Mutations in an antibody Fv modelled against an archaeal ArsR family regulator

Target, an ArsR family transcriptional regulator from a Candidatus Woesearchaeota archaeon (possibly a single domain): MKSLRFPPGKYCEIYGFTVRNRVVEYFLENLGTEIAVGDMAKEIGISRPKAYQIIDELMRRNYVLKDRIIGKTQLYQLNKDNLIVKIFMRNFNECLNIIVEEHSKKKTSNSSARIAVSAKGI

Starting Fv: VH: QVQLVQSGPEVKKPGTSMKISCKASGFIFSFAGIQWVRQARGQRLEWIGWIRNRSSATNYAQKFQERVTITRDMSTSTAYMELSSLRSEDTAVYYCAARTLGQGFQEYWGQGTLVTVSS VL: DIQMTQSPSSLSASVGDRVTITCRASQSISYGLNWYQQKPGRAPKLLIYAADLLQSGVPSRFSGSGSGTDFTLTISSLQPEDFATYYCQQRSLYASTFGQGTKLEIK

Folding the sequences together gives this model.
Amino acid sequence: MKSLRFPPGKYCEIYGFTVRNRVVEYFLENLGTEIAVGDMAKEIGISRPKAYQIIDELMRRNYVLKDRIIGKTQLYQLNKDNLIVKIFMRNFNECLNIIVEEHSKKKTSNSSARIAVSAKGI
Amino acid sequence: QVQLVQSGPEVKKPGTSMKISCKASGFIFSFAGIQWVRQARGQRLEWIGWIRNRSSATNYAQKFQERVTITRDMSTSTAYMELSSLRSEDTAVYYCAARTLGQGFQEYWGQGTLVTVSS
Amino acid sequence: DIQMTQSPSSLSASVGDRVTITCRASQSISYGLNWYQQKPGRAPKLLIYAADLLQSGVPSRFSGSGSGTDFTLTISSLQPEDFATYYCQQRSLYASTFGQGTKLEIK
């Protein structure tokens, strides 16, 4: 009964199943919400050292900012005003649009298949 | 068309529990984080807790930590909030709100559920 | 726990006025702040998220600004439908707090 709490999504499917893209997708899905690295690492199923390595890289590129500290825990947020991050945000929104369209096609296809099976099974 | 439809009003006695349902339609339910907020008459909005998109991890306000349970059922697209050991000060309108991830961020609110706790 | 303090608690304004409402956090929260509009007997409506991002379908006369501890909601030209109560909300994965509200009344 131990599955990932945050499995990879369409963003990773399109742009690659890399740890970096898993972290970027996590921040994009949580835009406007402060992120603790330890909780993120647990949820996406990576080690804390790997998570901090990726966070350090993203901060160096100015894609992620330090936020406030709660107790001893440093929180982070996506740098939504960075021009390259804005590209990530637009791409993420396009990924969501594809999911919505695929979900609509799947519902239509499943309905058609159910109708056809029902007619044949008389 | 997005809808969040909450269960109807409840009248409860102190010391009992209540459970409100919030049925969603018109969006991909697993992509929504669901927050629960209450408002007593003439008072500010009060955050109770939420259940996160995808992971279904929960976090509760400290005030409610010992009494609240938030769950959801993906197969019925329904979220639930249960509050136990009810007191008269729990009398309020309870709202669910879904933060979705399509066409930018969208947030939809249920119609509210009045819960009255009186002896 | 973070305290969110709004000011003013109420104000009167005329249609066409520029209105500003402020929200102060008891500690820095970067841009993790939402603004809501609520009319009597109705559920709140999200206007602004992440301090300055306009919710889809919200008129462009609404704008948000600020970071850290001090945040502002601005209505550039007040319309009749804008008379309501406004709330700020601090948001994290772990907890959230609403401000006390600001009631905007027609003058």

In the starting model, the heavy chain meets an N-terminal loop (Arg5 to Pro7), the acidic Glu29 and Glu43, and a helix bearing Leu96 and Ile99. The light chain covers Gly32 to Asp39, the strand residues Asp67, Arg68 and Gln77, and Lys80. Binder residues carry the prefix H: (heavy) or L: (light), target residues carry none, and numbering is sequential along each chain. All structures and binding effects here come from calculation, not experiment.

(1) The mutant with valine in place of L:Ser30 looks, by prediction, like a better binder than the starting design. This CDR-L1 position keeps its backbone hydrogen bond to Asp67, and the branched side chain now packs against that residue too, which may account for the gain. Elsewhere, H:Arg52 adds a salt bridge to Asp39. This mutant becomes the running best.

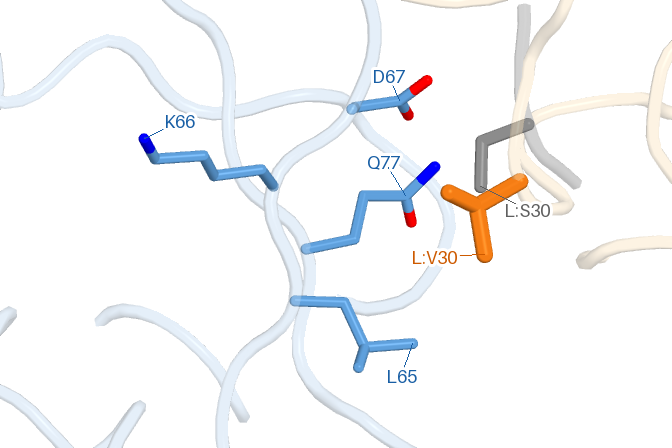
Valine in place of L:Ser30 near Asp67 and Gln77, with the old side chain gray, the new one orange and target residues blue. The close-ups each come from a single predicted structure, whose polar contacts are dashed; only those that persist from model to model count as bonds in the text.

(2) Per the model, tryptophan in place of H:Arg54 probably impairs recognition of the target. The CDR-H2 arginine packs on Phe6, hydrogen bonds to the Pro7 backbone and forms a salt bridge with Glu29. Tryptophan touches all three but makes neither polar interaction, suggesting that packing cannot replace them. Arginine stays.

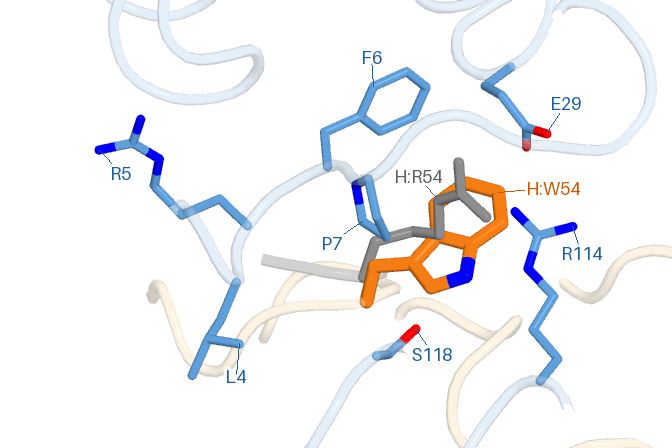
Tryptophan in place of H:Arg54, with Phe6, Pro7 and Glu29.

(3) With valine in place of H:Leu101, leucine in place of L:Ile29 and phenylalanine in place of L:Leu53, the complex is predicted to form about as readily as with the running best. The shorter valine retains Leu96 but loses Glu29, and L:Leu29 rests on Arg68 as isoleucine does. The CDR-L2 phenylalanine reaches beyond Lys80 to Leu31 and Met89. Gains and losses may cancel, and none of the three is kept.

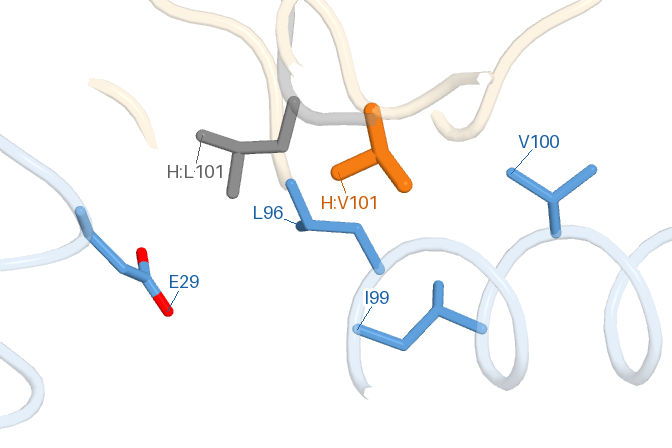
Valine in place of H:Leu101, with Glu29, Leu96 and Ile99.

(4) This mutant has tyrosine in place of both H:Arg52 and H:Arg99, and lysine in place of L:Ile29. Against the running best, it is expected to bind far more weakly, and the model cannot place it reliably. The mutations remove salt bridges from H:Arg52 to Asp39 and Glu43, and hydrogen bonds from H:Arg99 to Thr33 and the Leu31 backbone. They also put a positive charge where isoleucine packs on Arg68. Any of these could be responsible, and all are discarded.

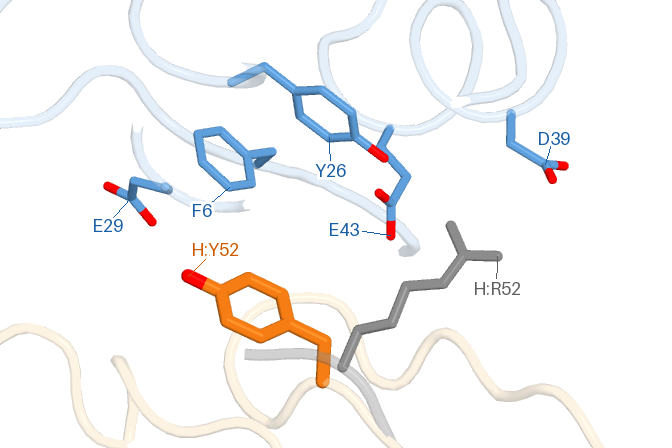
Tyrosine in place of H:Arg52, laid onto the earlier pose, with Tyr26, Asp39 and Glu43.

(5) With threonine in place of L:Ser28, phenylalanine in place of L:Leu33 and glutamate in place of L:Asp52, computed binding strength seems far lower than for the running best. L:Thr28 gains a backbone hydrogen bond to Arg68, but L:Phe33 makes no stable contact and glutamate fails to keep aspartate's salt bridge with Lys80. The pose shifts, and H:Arg99 loses its bonds to Leu31 and Thr33. No one mutation can be blamed, and none is retained.

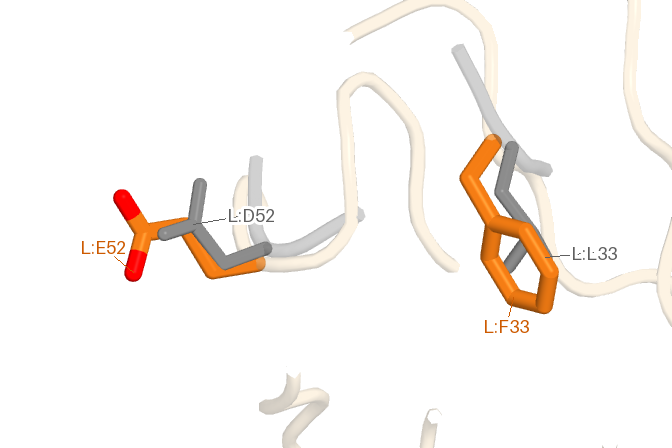
Glutamate in place of L:Asp52 and phenylalanine in place of L:Leu33, with the old binder laid onto the new pose and no target residue close enough to draw.

(6) The mutant with asparagine in place of H:Gly104, leucine in place of H:Phe105 and isoleucine in place of L:Tyr49 looks in the model like a worse binder than the running best. The original residues at most graze the target, and their replacements make no lasting contact. The effect may be indirect, perhaps through the shape of CDR-H3, where H:Arg99 loses its bond to Thr33. The running best stands.

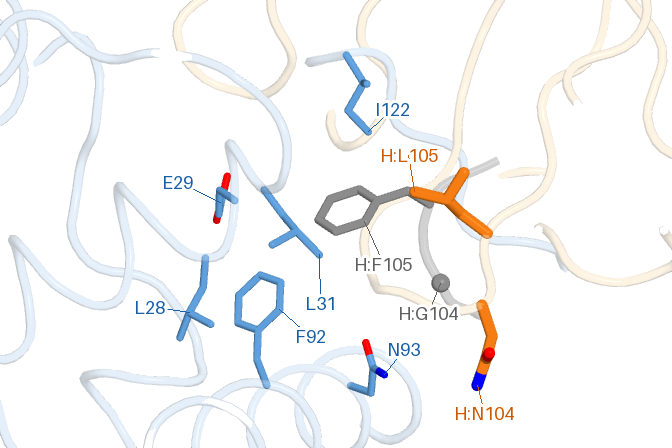
Leucine in place of H:Phe105 and asparagine in place of H:Gly104, with Glu29, Leu31, Phe92 and Asn93.

(7) Per the model, tyrosine in place of H:Arg54 probably weakens recognition. Like tryptophan, it lies against Phe6, Pro7 and Glu29 without the salt bridge or the bond to the Pro7 backbone. H:Arg99 also releases Leu31 and Thr33. This acidic spot appears to prefer a cationic hydrogen-bond donor, and arginine remains.

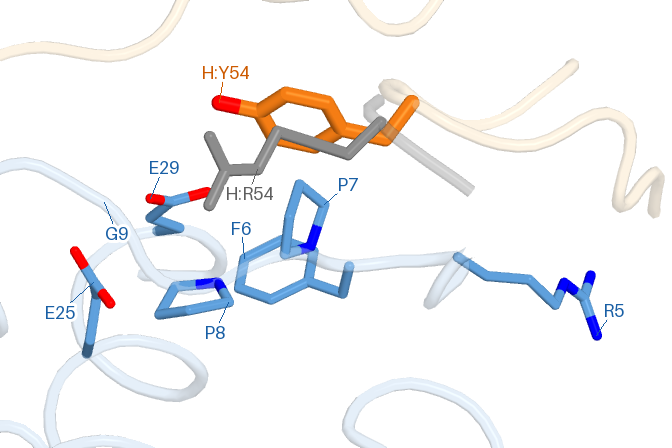
Tyrosine in place of H:Arg54, with Phe6, Pro7, Glu25 and Glu29.

(8) With tyrosine in place of H:Arg54, valine in place of H:Arg99 and tryptophan in place of L:Ser28, the complex is predicted to form less readily. Tyrosine now hydrogen bonds to Glu29, but offers no charge. Valine cannot reproduce arginine's bonds to Leu31 and Thr33, and tryptophan, despite its bulk, only brushes Asp67 and Arg68, as serine does. The set is dropped.

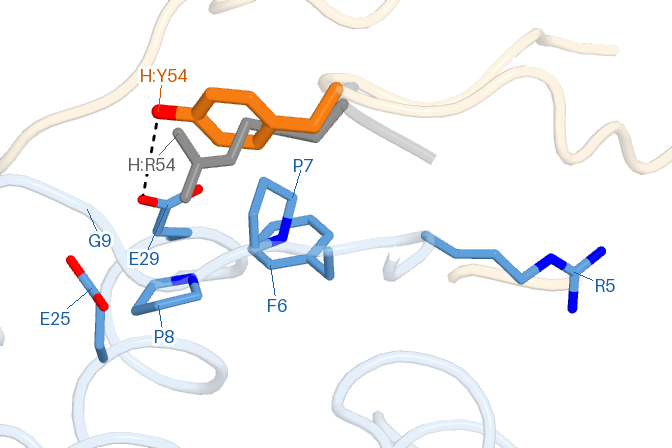
Tyrosine in place of H:Arg54, with Arg5, Phe6, Pro7 and Glu29.

(9) Set against the running best, the mutant with asparagine in place of L:Arg91 is expected to bind more tightly. This CDR-L3 position trades a backbone pairing with Glu34 for a hydrogen bond to the Gly32 backbone. The pose shifts, and L:Ile29 and L:Tyr31 gain hydrogen bonds to Gln77 and Asn79, respectively, while H:Phe31 leaves Ile99. The local exchange alone does not explain the gain, which may come from the repositioning. Asparagine is carried forward.

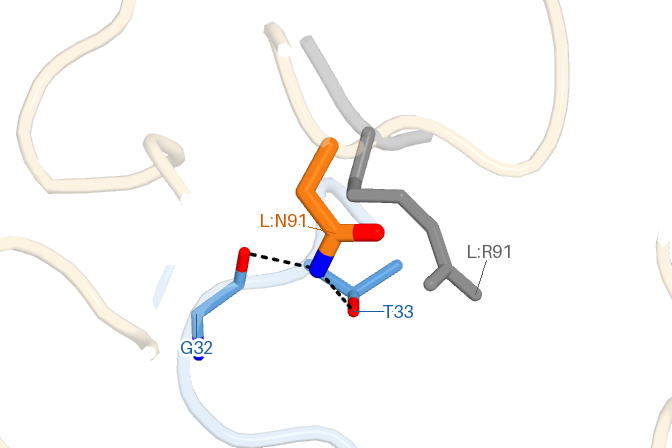
Asparagine in place of L:Arg91, with Gly32 and Thr33.

(10) With tyrosine in place of H:Phe31, leucine in place of L:Ser28 and asparagine in place of L:Val30, predicted binding strength seems higher than for the running best. H:Tyr31 restores packing on Ile99, and L:Leu28 packs on Asp67, which serine hardly reaches. The amide of L:Asn30 replaces valine's packing with hydrogen bonds to Asp67 and the Lys66 backbone, a plausible fit for this polar strand. The pose moves again. The contributions cannot be separated, and all three are kept.

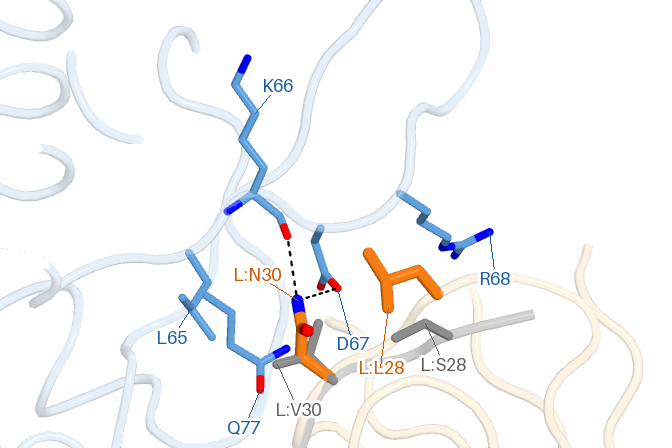
Asparagine in place of L:Val30 and leucine in place of L:Ser28, with Lys66, Asp67, Arg68 and Gln77.

(11) The mutant with tryptophan in place of H:Asn53, lysine in place of H:Arg54 and methionine in place of L:Ile29 looks, as modelled, like a worse binder than the running best. Lysine preserves the Glu29 salt bridge but loses Phe6 and Pro7 and lies near the like-charged Arg22. Tryptophan swaps a hydrogen bond to Glu29 for packing, and methionine loses the backbone bond to Gln77. Charge alone may not suffice at H:54, although the other mutations confound that reading. None is adopted.

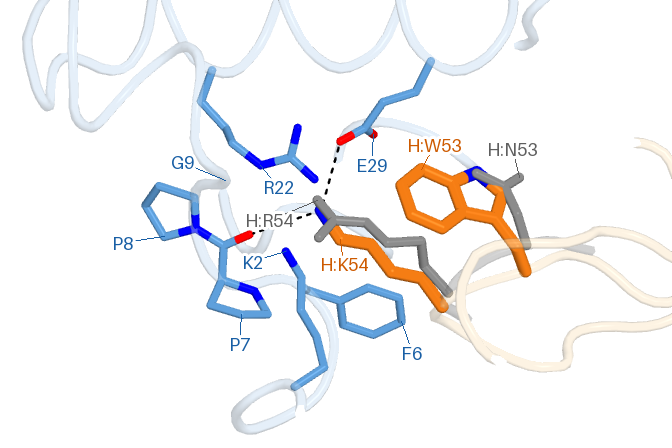
Lysine in place of H:Arg54 and tryptophan in place of H:Asn53, with Phe6, Pro7, Arg22 and Glu29.

(12) Per the model, methionine in place of H:Gln103 probably leaves recognition much as it is. The CDR-H3 glutamine only skims Asn93 and Asn97, whereas methionine packs on Asn97. A nonpolar contact with this polar helix residue seems to add little, and glutamine stays.

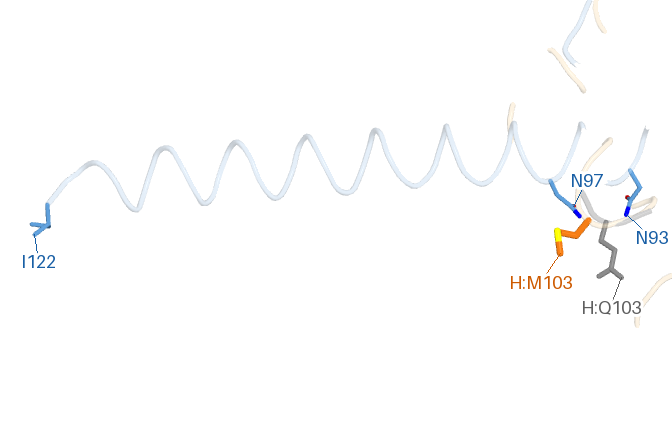
Methionine in place of H:Gln103, with Asn93 and Asn97.

(13) With isoleucine in place of H:Phe27, alanine in place of L:Gly32 and lysine in place of L:Asn91, the complex is predicted to form more readily. Neither residue at H:27 makes steady contact. Alanine adds a methyl group against Glu34, while lysine gives up the bond to Gly32, packs on Thr33 and restores backbone pairing with Glu34. H:Arg52 also regains its salt bridge with Asp39. A closer fit around Thr33 and Glu34 may explain the gain, though no mutation is isolated. All three enter the running best.

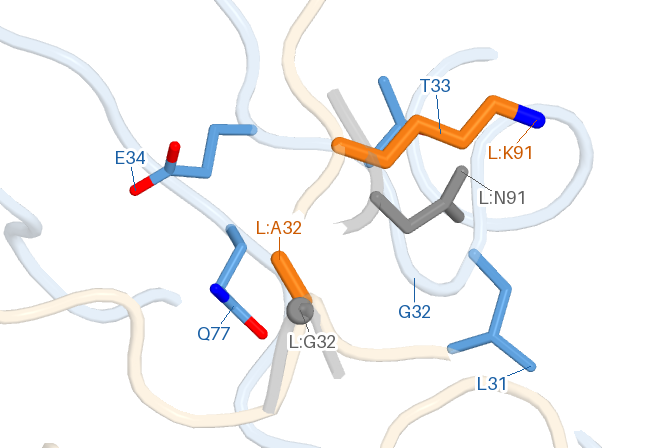
Lysine in place of L:Asn91 and alanine in place of L:Gly32, with Gly32, Thr33 and Glu34.

(14) Compared with the running best, the mutant with aspartate in place of L:Tyr31 is expected to bind more weakly. The tyrosine packs across Leu65, Gln77, Lys80 and Asp81 and hydrogen bonds to Asp81. Aspartate keeps the backbone bond to Gln77 and forms a salt bridge with Lys80, but covers much less surface and sits near the like-charged Asp81. These costs apparently outweigh the new ion pair, so tyrosine stays.

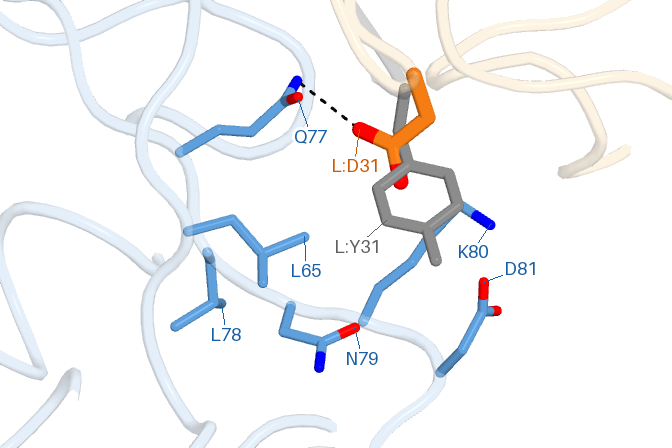
Aspartate in place of L:Tyr31, with Leu65, Gln77, Lys80 and Asp81.

(15) With tryptophan in place of H:Ile28, aspartate in place of L:Tyr31 and serine in place of L:Leu93, computed binding strength seems far lower than for the running best. Tryptophan preserves packing on Ile99 and His103 and adds a hydrogen bond to His103, while aspartate behaves as in mutant 14. Serine adds a bond to the Glu34 backbone but forfeits leucine's packing on Thr33, Ile35, Ala36 and Asp39. That loss may deepen the fall, though tryptophan could also contribute. The set is discarded.

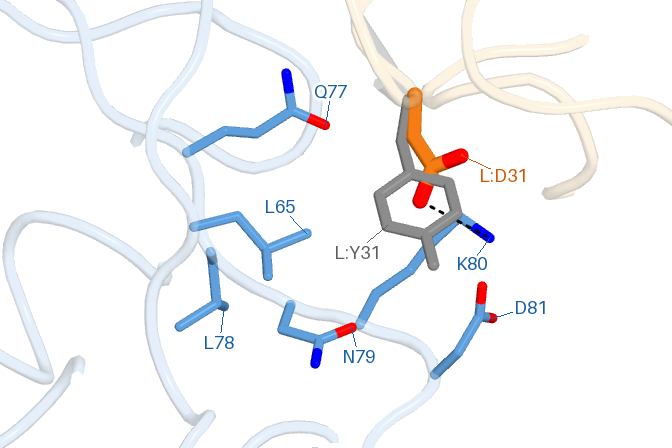
Aspartate in place of L:Tyr31, with Gln77, Asn79, Lys80 and Asp81.

The best design overall is mutant 13, which has a confidently modelled interface and is predicted to bind far better than the start. It carries H:Ile27, H:Tyr31, L:Leu28, L:Asn30, L:Ala32 and L:Lys91.

Final Fv: VH: QVQLVQSGPEVKKPGTSMKISCKASGIIFSYAGIQWVRQARGQRLEWIGWIRNRSSATNYAQKFQERVTITRDMSTSTAYMELSSLRSEDTAVYYCAARTLGQGFQEYWGQGTLVTVSS VL: DIQMTQSPSSLSASVGDRVTITCRASQLINYALNWYQQKPGRAPKLLIYAADLLQSGVPSRFSGSGSGTDFTLTISSLQPEDFATYYCQQKSLYASTFGQGTKLEIK

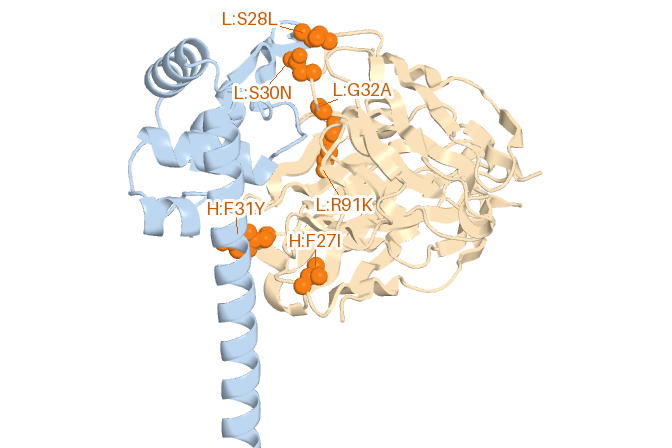
The final complex, with the target pale blue, the binder pale orange and side chains that differ from the start as orange spheres.

Against this target, the predictions most clearly favor arginine at H:54, spanning Glu29 and the Phe6–Pro7 loop, and tyrosine at L:31, covering the surface from Leu65 to Asp81. Aromatic residues at the first position and aspartate at the second are best avoided. They also favor a side chain at L:30 that engages Asp67, whether by packing or by hydrogen bonding.

With less certainty, because the evidence comes from combined mutations or contacts alone, the predictions favor H:Arg52 at Asp39 and Glu43, H:Arg99 at the backbone around Leu31, and L:Asp52 at Lys80. They favor nonpolar packing from H:28, H:31 and H:101 on the helix bearing Leu96 and Ile99, and a close fit of L:Ala32, L:Lys91 and L:Leu93 along Thr33 to Ala36. Extra contact at the margins brings no evident predicted benefit, and trading broad packing for an isolated polar bond tends to be disfavored.